Interviewer: What surface does this minibinder cover on its target, a bacterial thioesterase domain-containing protein?

The target sequence is: MSGKSYGTVDDARRKEMSGLQFVQGLADGTLPLNTIAHTLGYDVTDAAKGRVVVTAMPTEAHLNPAGTVHGGLAATLLDSCMGLAVWSMLDKGVAQTTLEFKIALLRPITPATGMIRAEGTVLTCGRRVGTAEGRITDAGGRLLAHGTTTCLIFDA

The starting binder is: SVADEFESAARAAFDALGGSPELEPHFEQFASDVAAALRRNPDPSIVRRLRETELTTLAEFYVLLEDLLEEAESN

The predicted pose of the binder on its target:
């Protein structure tokens, strides 16, 4: 585990910071990570404007019945890194929500894979719509999964 | 007006592509932004492009609307 706390961030506190300040607070541990990060064992490890990195160590707790890592772990990591990448572009008082995301599972993941790194990068970010892509790689840079997202942006 | 034509066409597209009650507040705000820009500087090509673009998903529709908003506001 990252040594970070887990929880939600109060609406009033969230509205007083830019999206970049928010995602950087997740990465540096000054804000609590969302509780699904605790459940699945992933961390936000780097955050910059338009680019967020999420990492996880696959374990025996992540397996599908056939003994490989469940695609849902990859889906969650991609959804997180892409959504946070879009969020990092937003001014204070601006919110976003995912309309849809799509993933491709390109190579199997197992506990033997080691640390996996999901990097989300903004493709476009307008007033009302943001898009991003995400890539999951192993320590050697081998591509394991890819995704795209479309997020809706609105004044909160 | 051009703005009224836009709002009508955008509503039709939103409904046809499976727009839902959860999305109504965002859609209304978005369409209002484009319509406001068109009231300031009417541009019929914005409406024509919305009507003529083949759209199969709501995500494609929203991406198009973002392009149209930028165009409507760039003049």
């Amino acid at each position: 585990m990252s040594g970070k706390s887990y929880g939600t961030v109060d609406d009033a506190r969230r509205k007083e910071m830019s999206g970049l300040q928010f995602v950087q607070g997740l990465a540096d541990g000054t804000l609590p990570l969302n509780t699904i990060a605790h459940t699945l064992g992933y961390d936000v490890t780097d955050a910059a404007k338009g680019r967020v990195v999420v990492t996880a160590m696959p374990t025996e707790a992540h397996l599908n019945p056939a003994g490989t890592v469940h695609g849902g772990l990859a889906a969650t990591l991609l959804d997180s890194c892409m959504g946070l990448a879009v969020w990092s572009m937003l001014d204070k008082g601006v919110a976003q929500t995912t309309l849809e995301f799509k993933i491709a599972l390109l190579r199997p993941i197992t506990p033997a894979t080691g640390m996996i790194r999901a990097e989300g990068t903004v493709l476009t970010c307008g007033r009302r719509v943001g898009t991003a892509e995400g890539r999951i790689t192993d320590a050697g840079g081998r591509l394991l999964a890819h995704g795209t997202t479309t997020c809706l942006i609105f004044d909160a | 007006s051009v703005a009224d034509e836009f709002e009508s066409a955008a509503r039709a597209a939103f409904d046809a592509l499976g727009g839902s009650p959860e999305l109504e507040p965002h859609f209304e705000q978005f369409a209002s932004d484009v319509a406001a820009a068109l009231r300031r500087n009417p541009d019929p090509s914005i409406v024509r492009r919305l009507r003529e673009t083949e759209l199969t998903t709501l995500a494609e529709f929203y991406v198009l609307l973002e392009d149209l908003l930028e165009e409507a506001e760039s003049n």

Designer: It covers a patch of strands, including target E100, V129, T150, L152 and F154, and the adjoining loop of G126, R127 and R128. Binder helices 2 and 4 make the contacts. All structures and outcomes here are computed predictions about the interface, not measurements.

Interviewer: Is E66A a neutral change for binding?

Designer: No, it is predicted to be detrimental. Binder E66, on helix 4, rests against target G126 and V129 and hydrogen-bonds to the backbone of R127, R128 and V129. Alanine's side chain cannot make those bonds, which may explain why no reliable binding mode emerges.

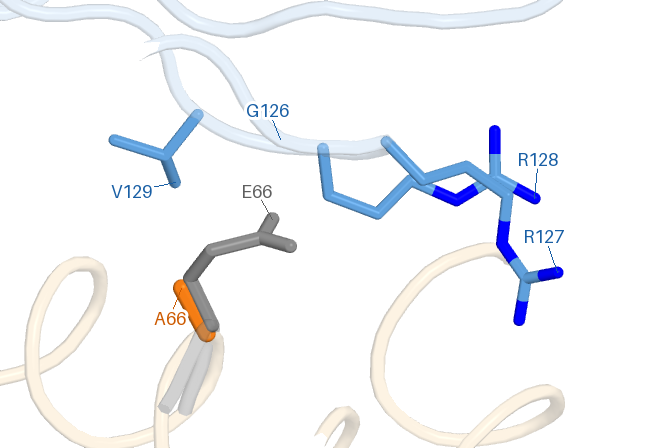
E66A beside target G126, R127, R128 and V129, with the old side chain gray, the new one orange and target residues blue. Here and below, any dashes link polar atoms that lie close in one sampled model; some don't hold up in repeat predictions, and the text doesn't count them.

Interviewer: Would F30A/A59T bind less well than the starting design?

Designer: No, it is expected to bind better, and becomes the incumbent, the design to build on. On helix 2, alanine keeps F30's contact with target R128 but loses V129. On helix 4, threonine still touches target E100 and T150 and adds a hydrogen bond to E100.

Elsewhere, binder Q29 gains a bond to the backbone of target D155, binder H26 trades its backbone bonds for contact with target T97, and binder D33 loses its salt bridge to target R127. Neither change can be credited alone.

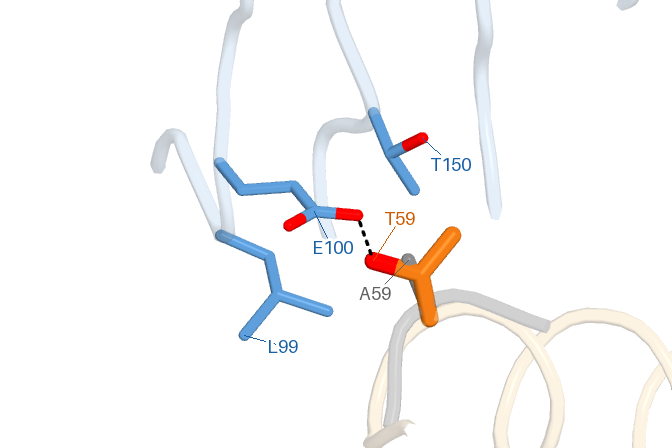
A59T with target L99, E100 and T150.

Interviewer: How does E24Q stack up against the incumbent?

Designer: Behind it, by prediction. Neither side chain at this helix 2 position stays in touch with the target, so the contacts don't explain the drop.

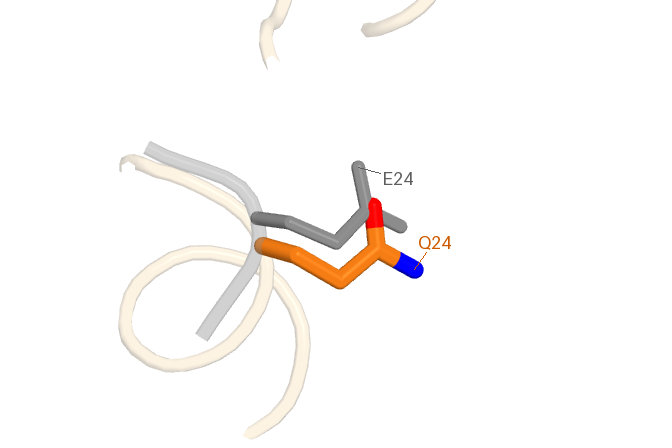
E24Q, with no target residue close enough to draw.

Interviewer: Is Q29F neutral?

Designer: No, it is modelled as highly detrimental. Binder Q29, on helix 2, hydrogen-bonds to target R128 and the backbone of D155. A phenyl ring offers bulk without those polar groups, perhaps why the binder's placement becomes uncertain.

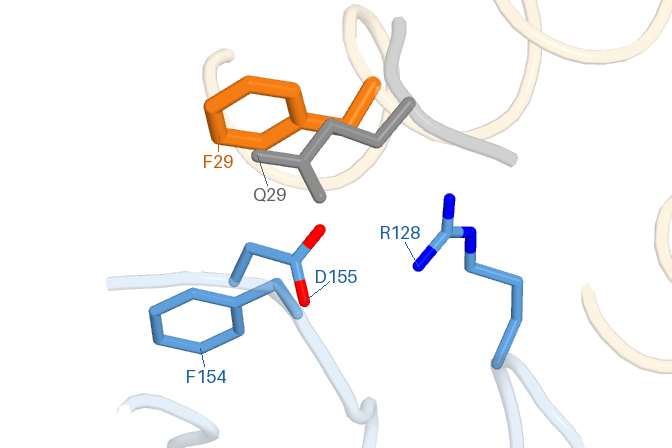
Q29F with target R128, F154 and D155.

Interviewer: Would D33E weaken binding?

Designer: Yes, greatly, in the prediction. Binder D33, on helix 2, forms a salt bridge with target R128, while the glutamate design has no dependable fit. The charge is unchanged, so the extra length is the likely problem.

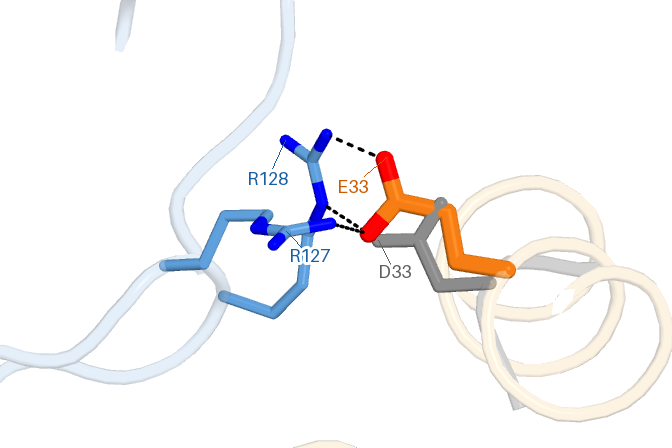
D33E with target R127 and R128.

Interviewer: Where does Y62F stand against the incumbent?

Designer: Ahead on predicted binding, so it is carried forward. The helix 4 tyrosine lies against target L99 and L152. Phenylalanine keeps only L152, and binder H26 loses target T97. Fewer contacts hardly explain a gain, though shedding a hydroxyl may suit these nonpolar surroundings.

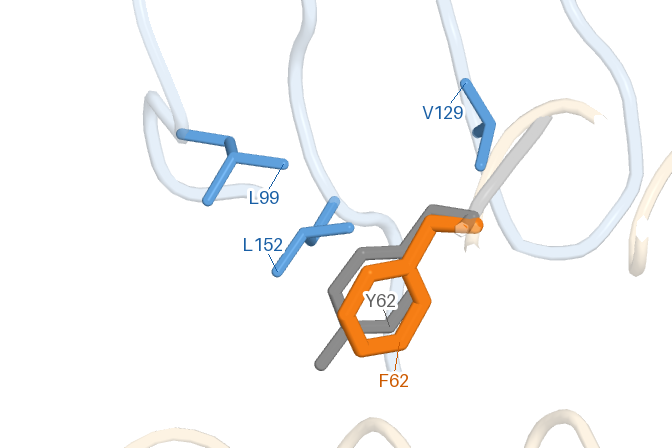
Y62F with target L99, V129 and L152.

Interviewer: Does L23R leave binding unchanged?

Designer: No, computed binding is far worse. Binder L23, on helix 2, only grazes target L99 and L152, and with arginine no convincing complex appears. A charge beside those leucines may be costly in this particular design.

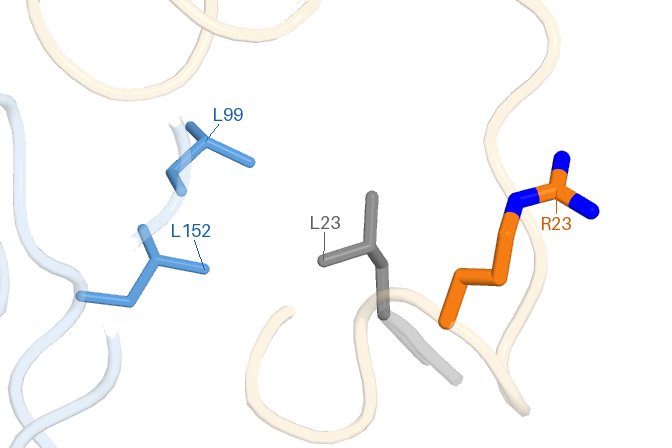
L23R laid onto the earlier design's pose, with target L99 and L152.

Interviewer: Would T59Y bind less well?

Designer: Yes, it is expected to bind much less well. Binder T59 hydrogen-bonds to target E100 and sits against T150. Tyrosine also has a hydroxyl, but at the end of a large ring that probably doesn't fit, and the binder's position is left in doubt.

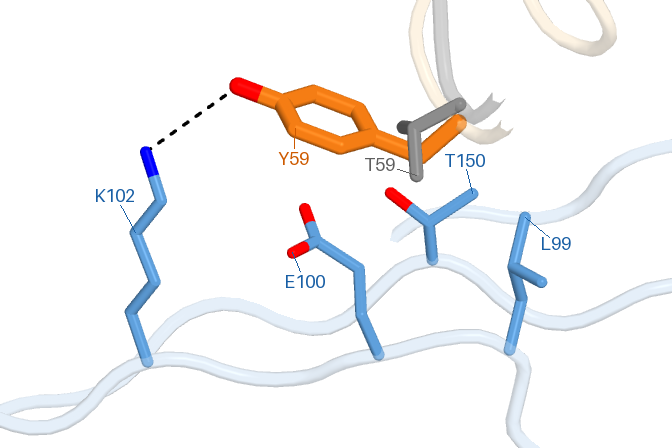
T59Y with target L99, E100, K102 and T150.

Interviewer: How does L23A/D33S compare?

Designer: Far behind, as modelled, with no trustworthy placement. Alanine shortens the side chain that brushes target L99 and L152, and serine lacks the charge for a salt bridge to target R128. Either or both could be responsible.

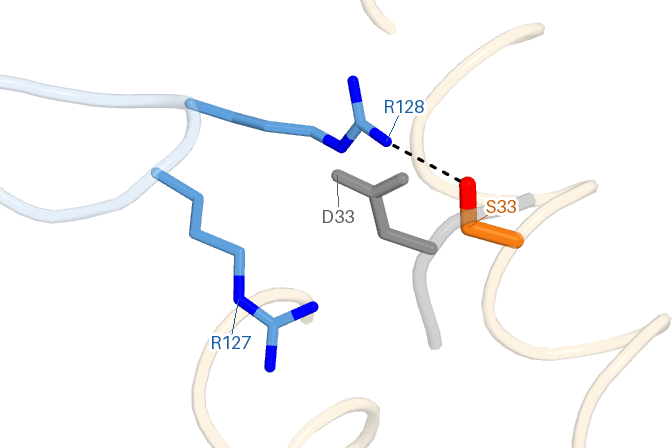
D33S with target R127 and R128.

Interviewer: Is Q29K a neutral change?

Designer: No, it is predicted to be very harmful. Lysine still leans on target R128 but loses glutamine's hydrogen bonds to that residue and the D155 backbone. Putting a positive charge beside an arginine plausibly adds to the cost.

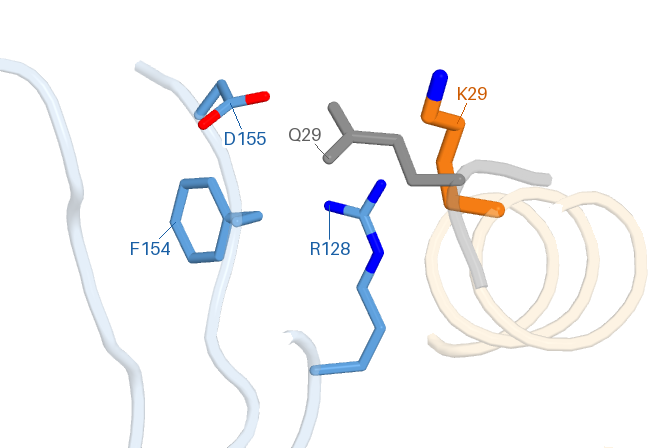
Q29K with target R128, F154 and D155.

Interviewer: Would E70D bind less well than the incumbent?

Designer: No, about as well by prediction, and the incumbent stays. Binder E70, on helix 4, just skims target G126, and the shorter aspartate makes no lasting contact. There seems little to lose here.

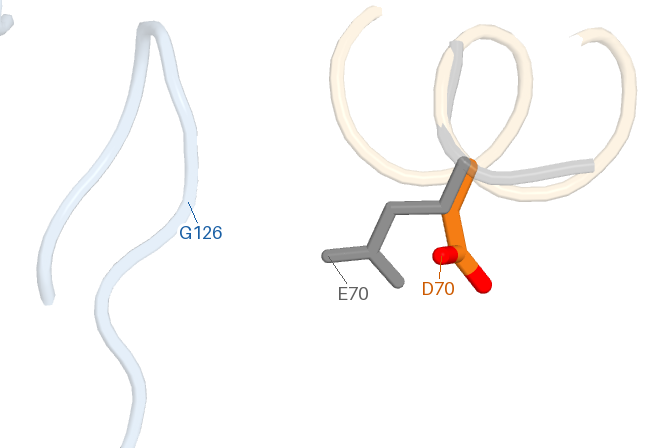
E70D with target G126.

Interviewer: How does E66Y/L69W measure up?

Designer: Far behind in computed binding. Binder E66 bonds to the target backbone from R127 to V129, while binder L69, further along helix 4, rests on R127. With both aromatics, no clear binding mode remains. They may crowd the loop, but their effects can't be separated.

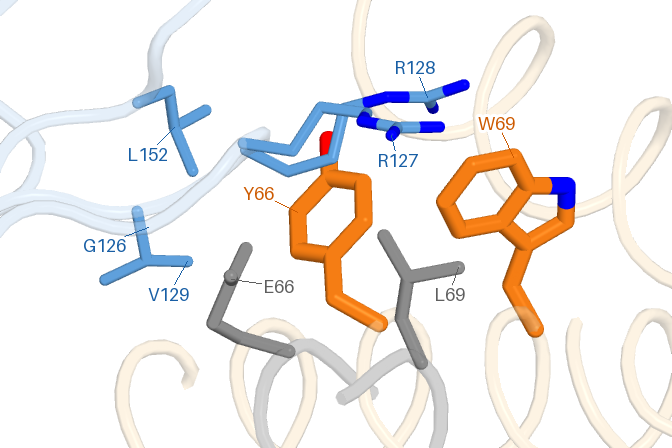
E66Y/L69W with target G126, R127, R128, V129 and L152.

Interviewer: Is E66Q neutral for binding?

Designer: No, it is predicted to be beneficial and joins the incumbent. Glutamine stays against target G126 and V129 and keeps the backbone bonds to R127 and R128, though not V129. Reach and hydrogen bonding apparently matter more than negative charge here, but the contacts don't show why the amide is better.

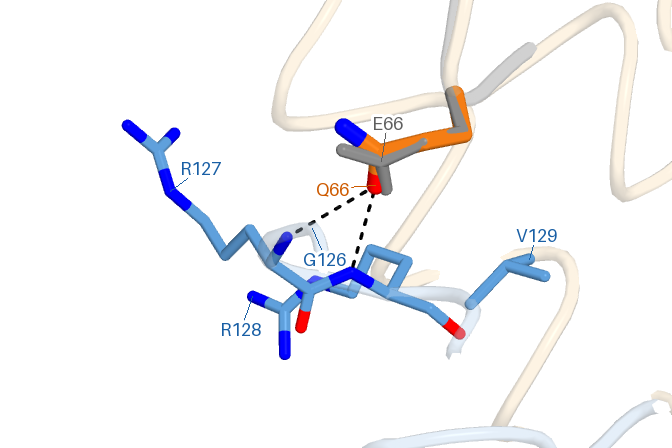
E66Q with target G126, R127, R128 and V129.

Interviewer: With binder Q66 in place, would L23R weaken binding?

Designer: Yes, the modelled loss is again large. Leucine now sits against target L99, and replacing it with arginine leaves the complex unresolved. Losing that nonpolar contact may contribute.

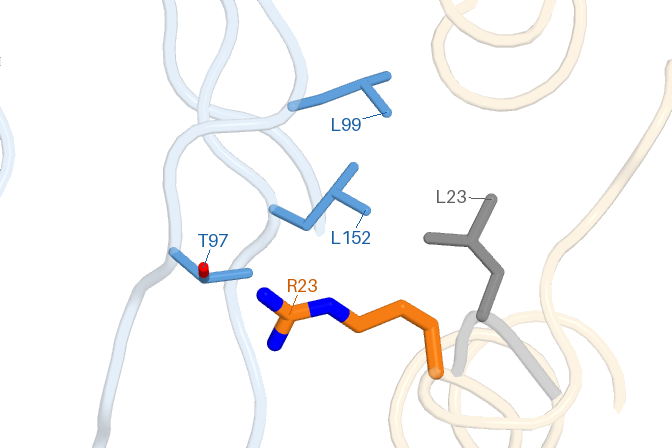
L23R with target T97, L99 and L152.

Interviewer: How does A13R stack up?

Designer: Roughly level in the prediction, so it isn't kept. This position is on helix 1, where neither alanine nor arginine consistently reaches the target.

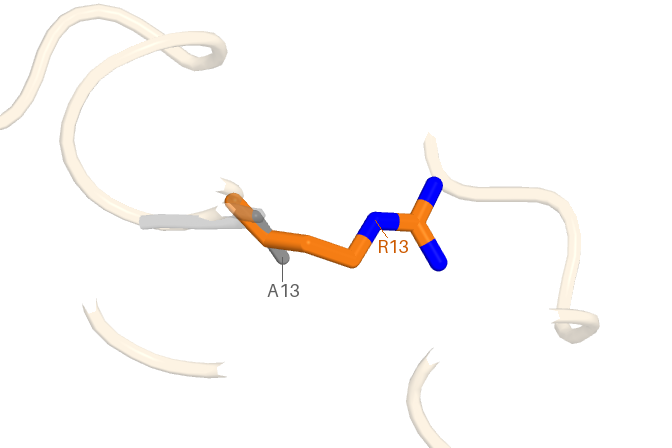
A13R, with no target residue near enough to draw.

Interviewer: Is L23R/D67E neutral?

Designer: No, it is expected to improve binding, and both changes are kept. Binder R23 now lies against target L99 and L152 and hydrogen-bonds to the backbone of T98, as suits a long carbon chain with a polar tip. Binder Q29 also gains contact with target F154.

Position 67, on binder helix 4, has no persistent target contact before or after. Yet L23R alone does badly on the same incumbent, so arginine's effect appears to depend on D67E. The contacts don't reveal why, and no design has D67E alone.

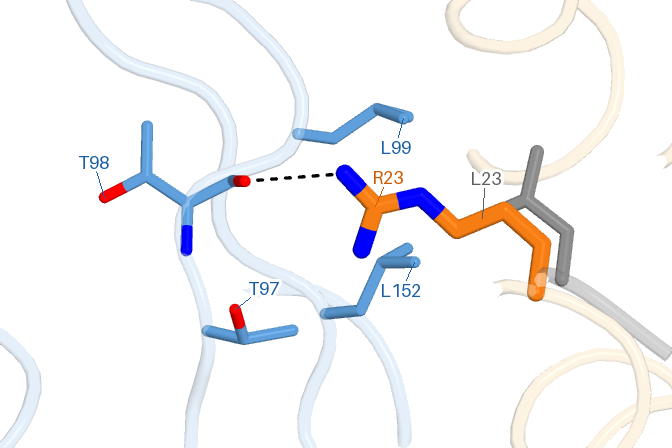
L23R with target T97, T98, L99 and L152.

Interviewer: Would A30Q bind less well?

Designer: Yes, far less well, as computed. Glutamine keeps alanine's contact with target R128 and even adds a hydrogen bond to its backbone, so the contacts don't account for the loss. Fitting a larger polar group here may cost more than the bond returns.

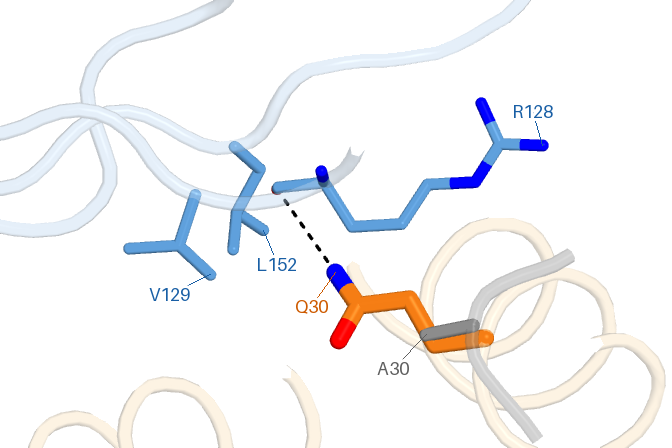
A30Q with target R128, V129 and L152.

Interviewer: How does D33E/F62H compare with the incumbent?

Designer: Far behind on predicted binding, with no credible placement. In the incumbent, binder D33 forms salt bridges with target R127 and R128, and binder F62 touches target L152. D33E is harmful alone in an earlier design, and polar histidine may suit the leucine poorly, but their shares are unknown.

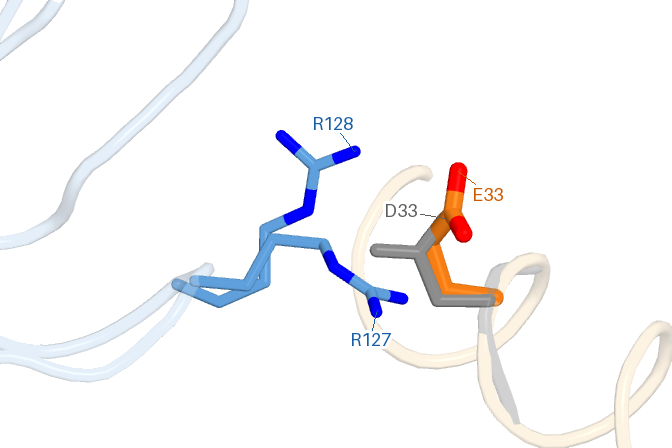
D33E laid onto the earlier design's pose, with target R127 and R128.

Interviewer: Which design is best overall?

Designer: The one carrying L23R/F30A/A59T/Y62F/E66Q/D67E. It is predicted to bind far better than the start, with a confidently modelled interface.

Its sequence is: SVADEFESAARAAFDALGGSPEREPHFEQAASDVAAALRRNPDPSIVRRLRETELTTLTEFFVLLQELLEEAESN

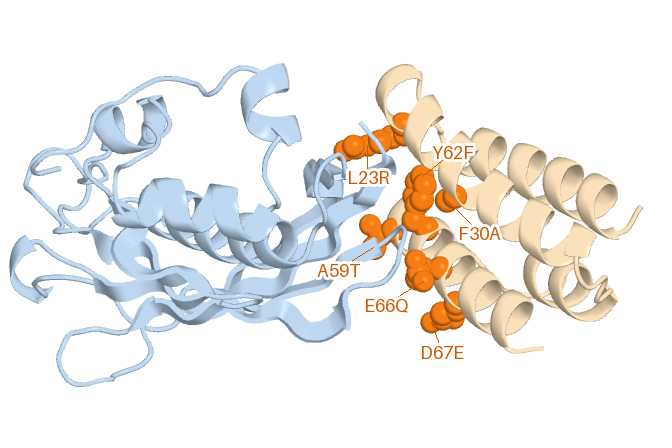
The whole final complex, with the target pale blue, the binder pale orange and side chains that differ from the start as orange spheres.

Interviewer: What does this target want from a binder?

Designer: At the target loop, the predictions favor polar groups with the proper reach. Binder D33 pairs with target R127 and R128, binder Q66 bonds to the loop's backbone, and binder Q29 links target R128 and D155. Binder L69 and E73 also engage target R127, though neither is changed alone.

Over the strands, they favor phenylalanine at binder 62 against target L152, and threonine at binder 59 bonding to target E100, together with alanine at binder 30. Binder H26, never varied, covers target L152 and F154. Arginine at binder 23 is favored only alongside D67E.

They argue against lengthening the binder's D33, putting lysine or phenylalanine at 29, glutamine at 30 or tyrosine at 59, and trimming 66 to alanine. Positions away from the interface need care too: A13R is predicted to be tolerated, but E24Q is not.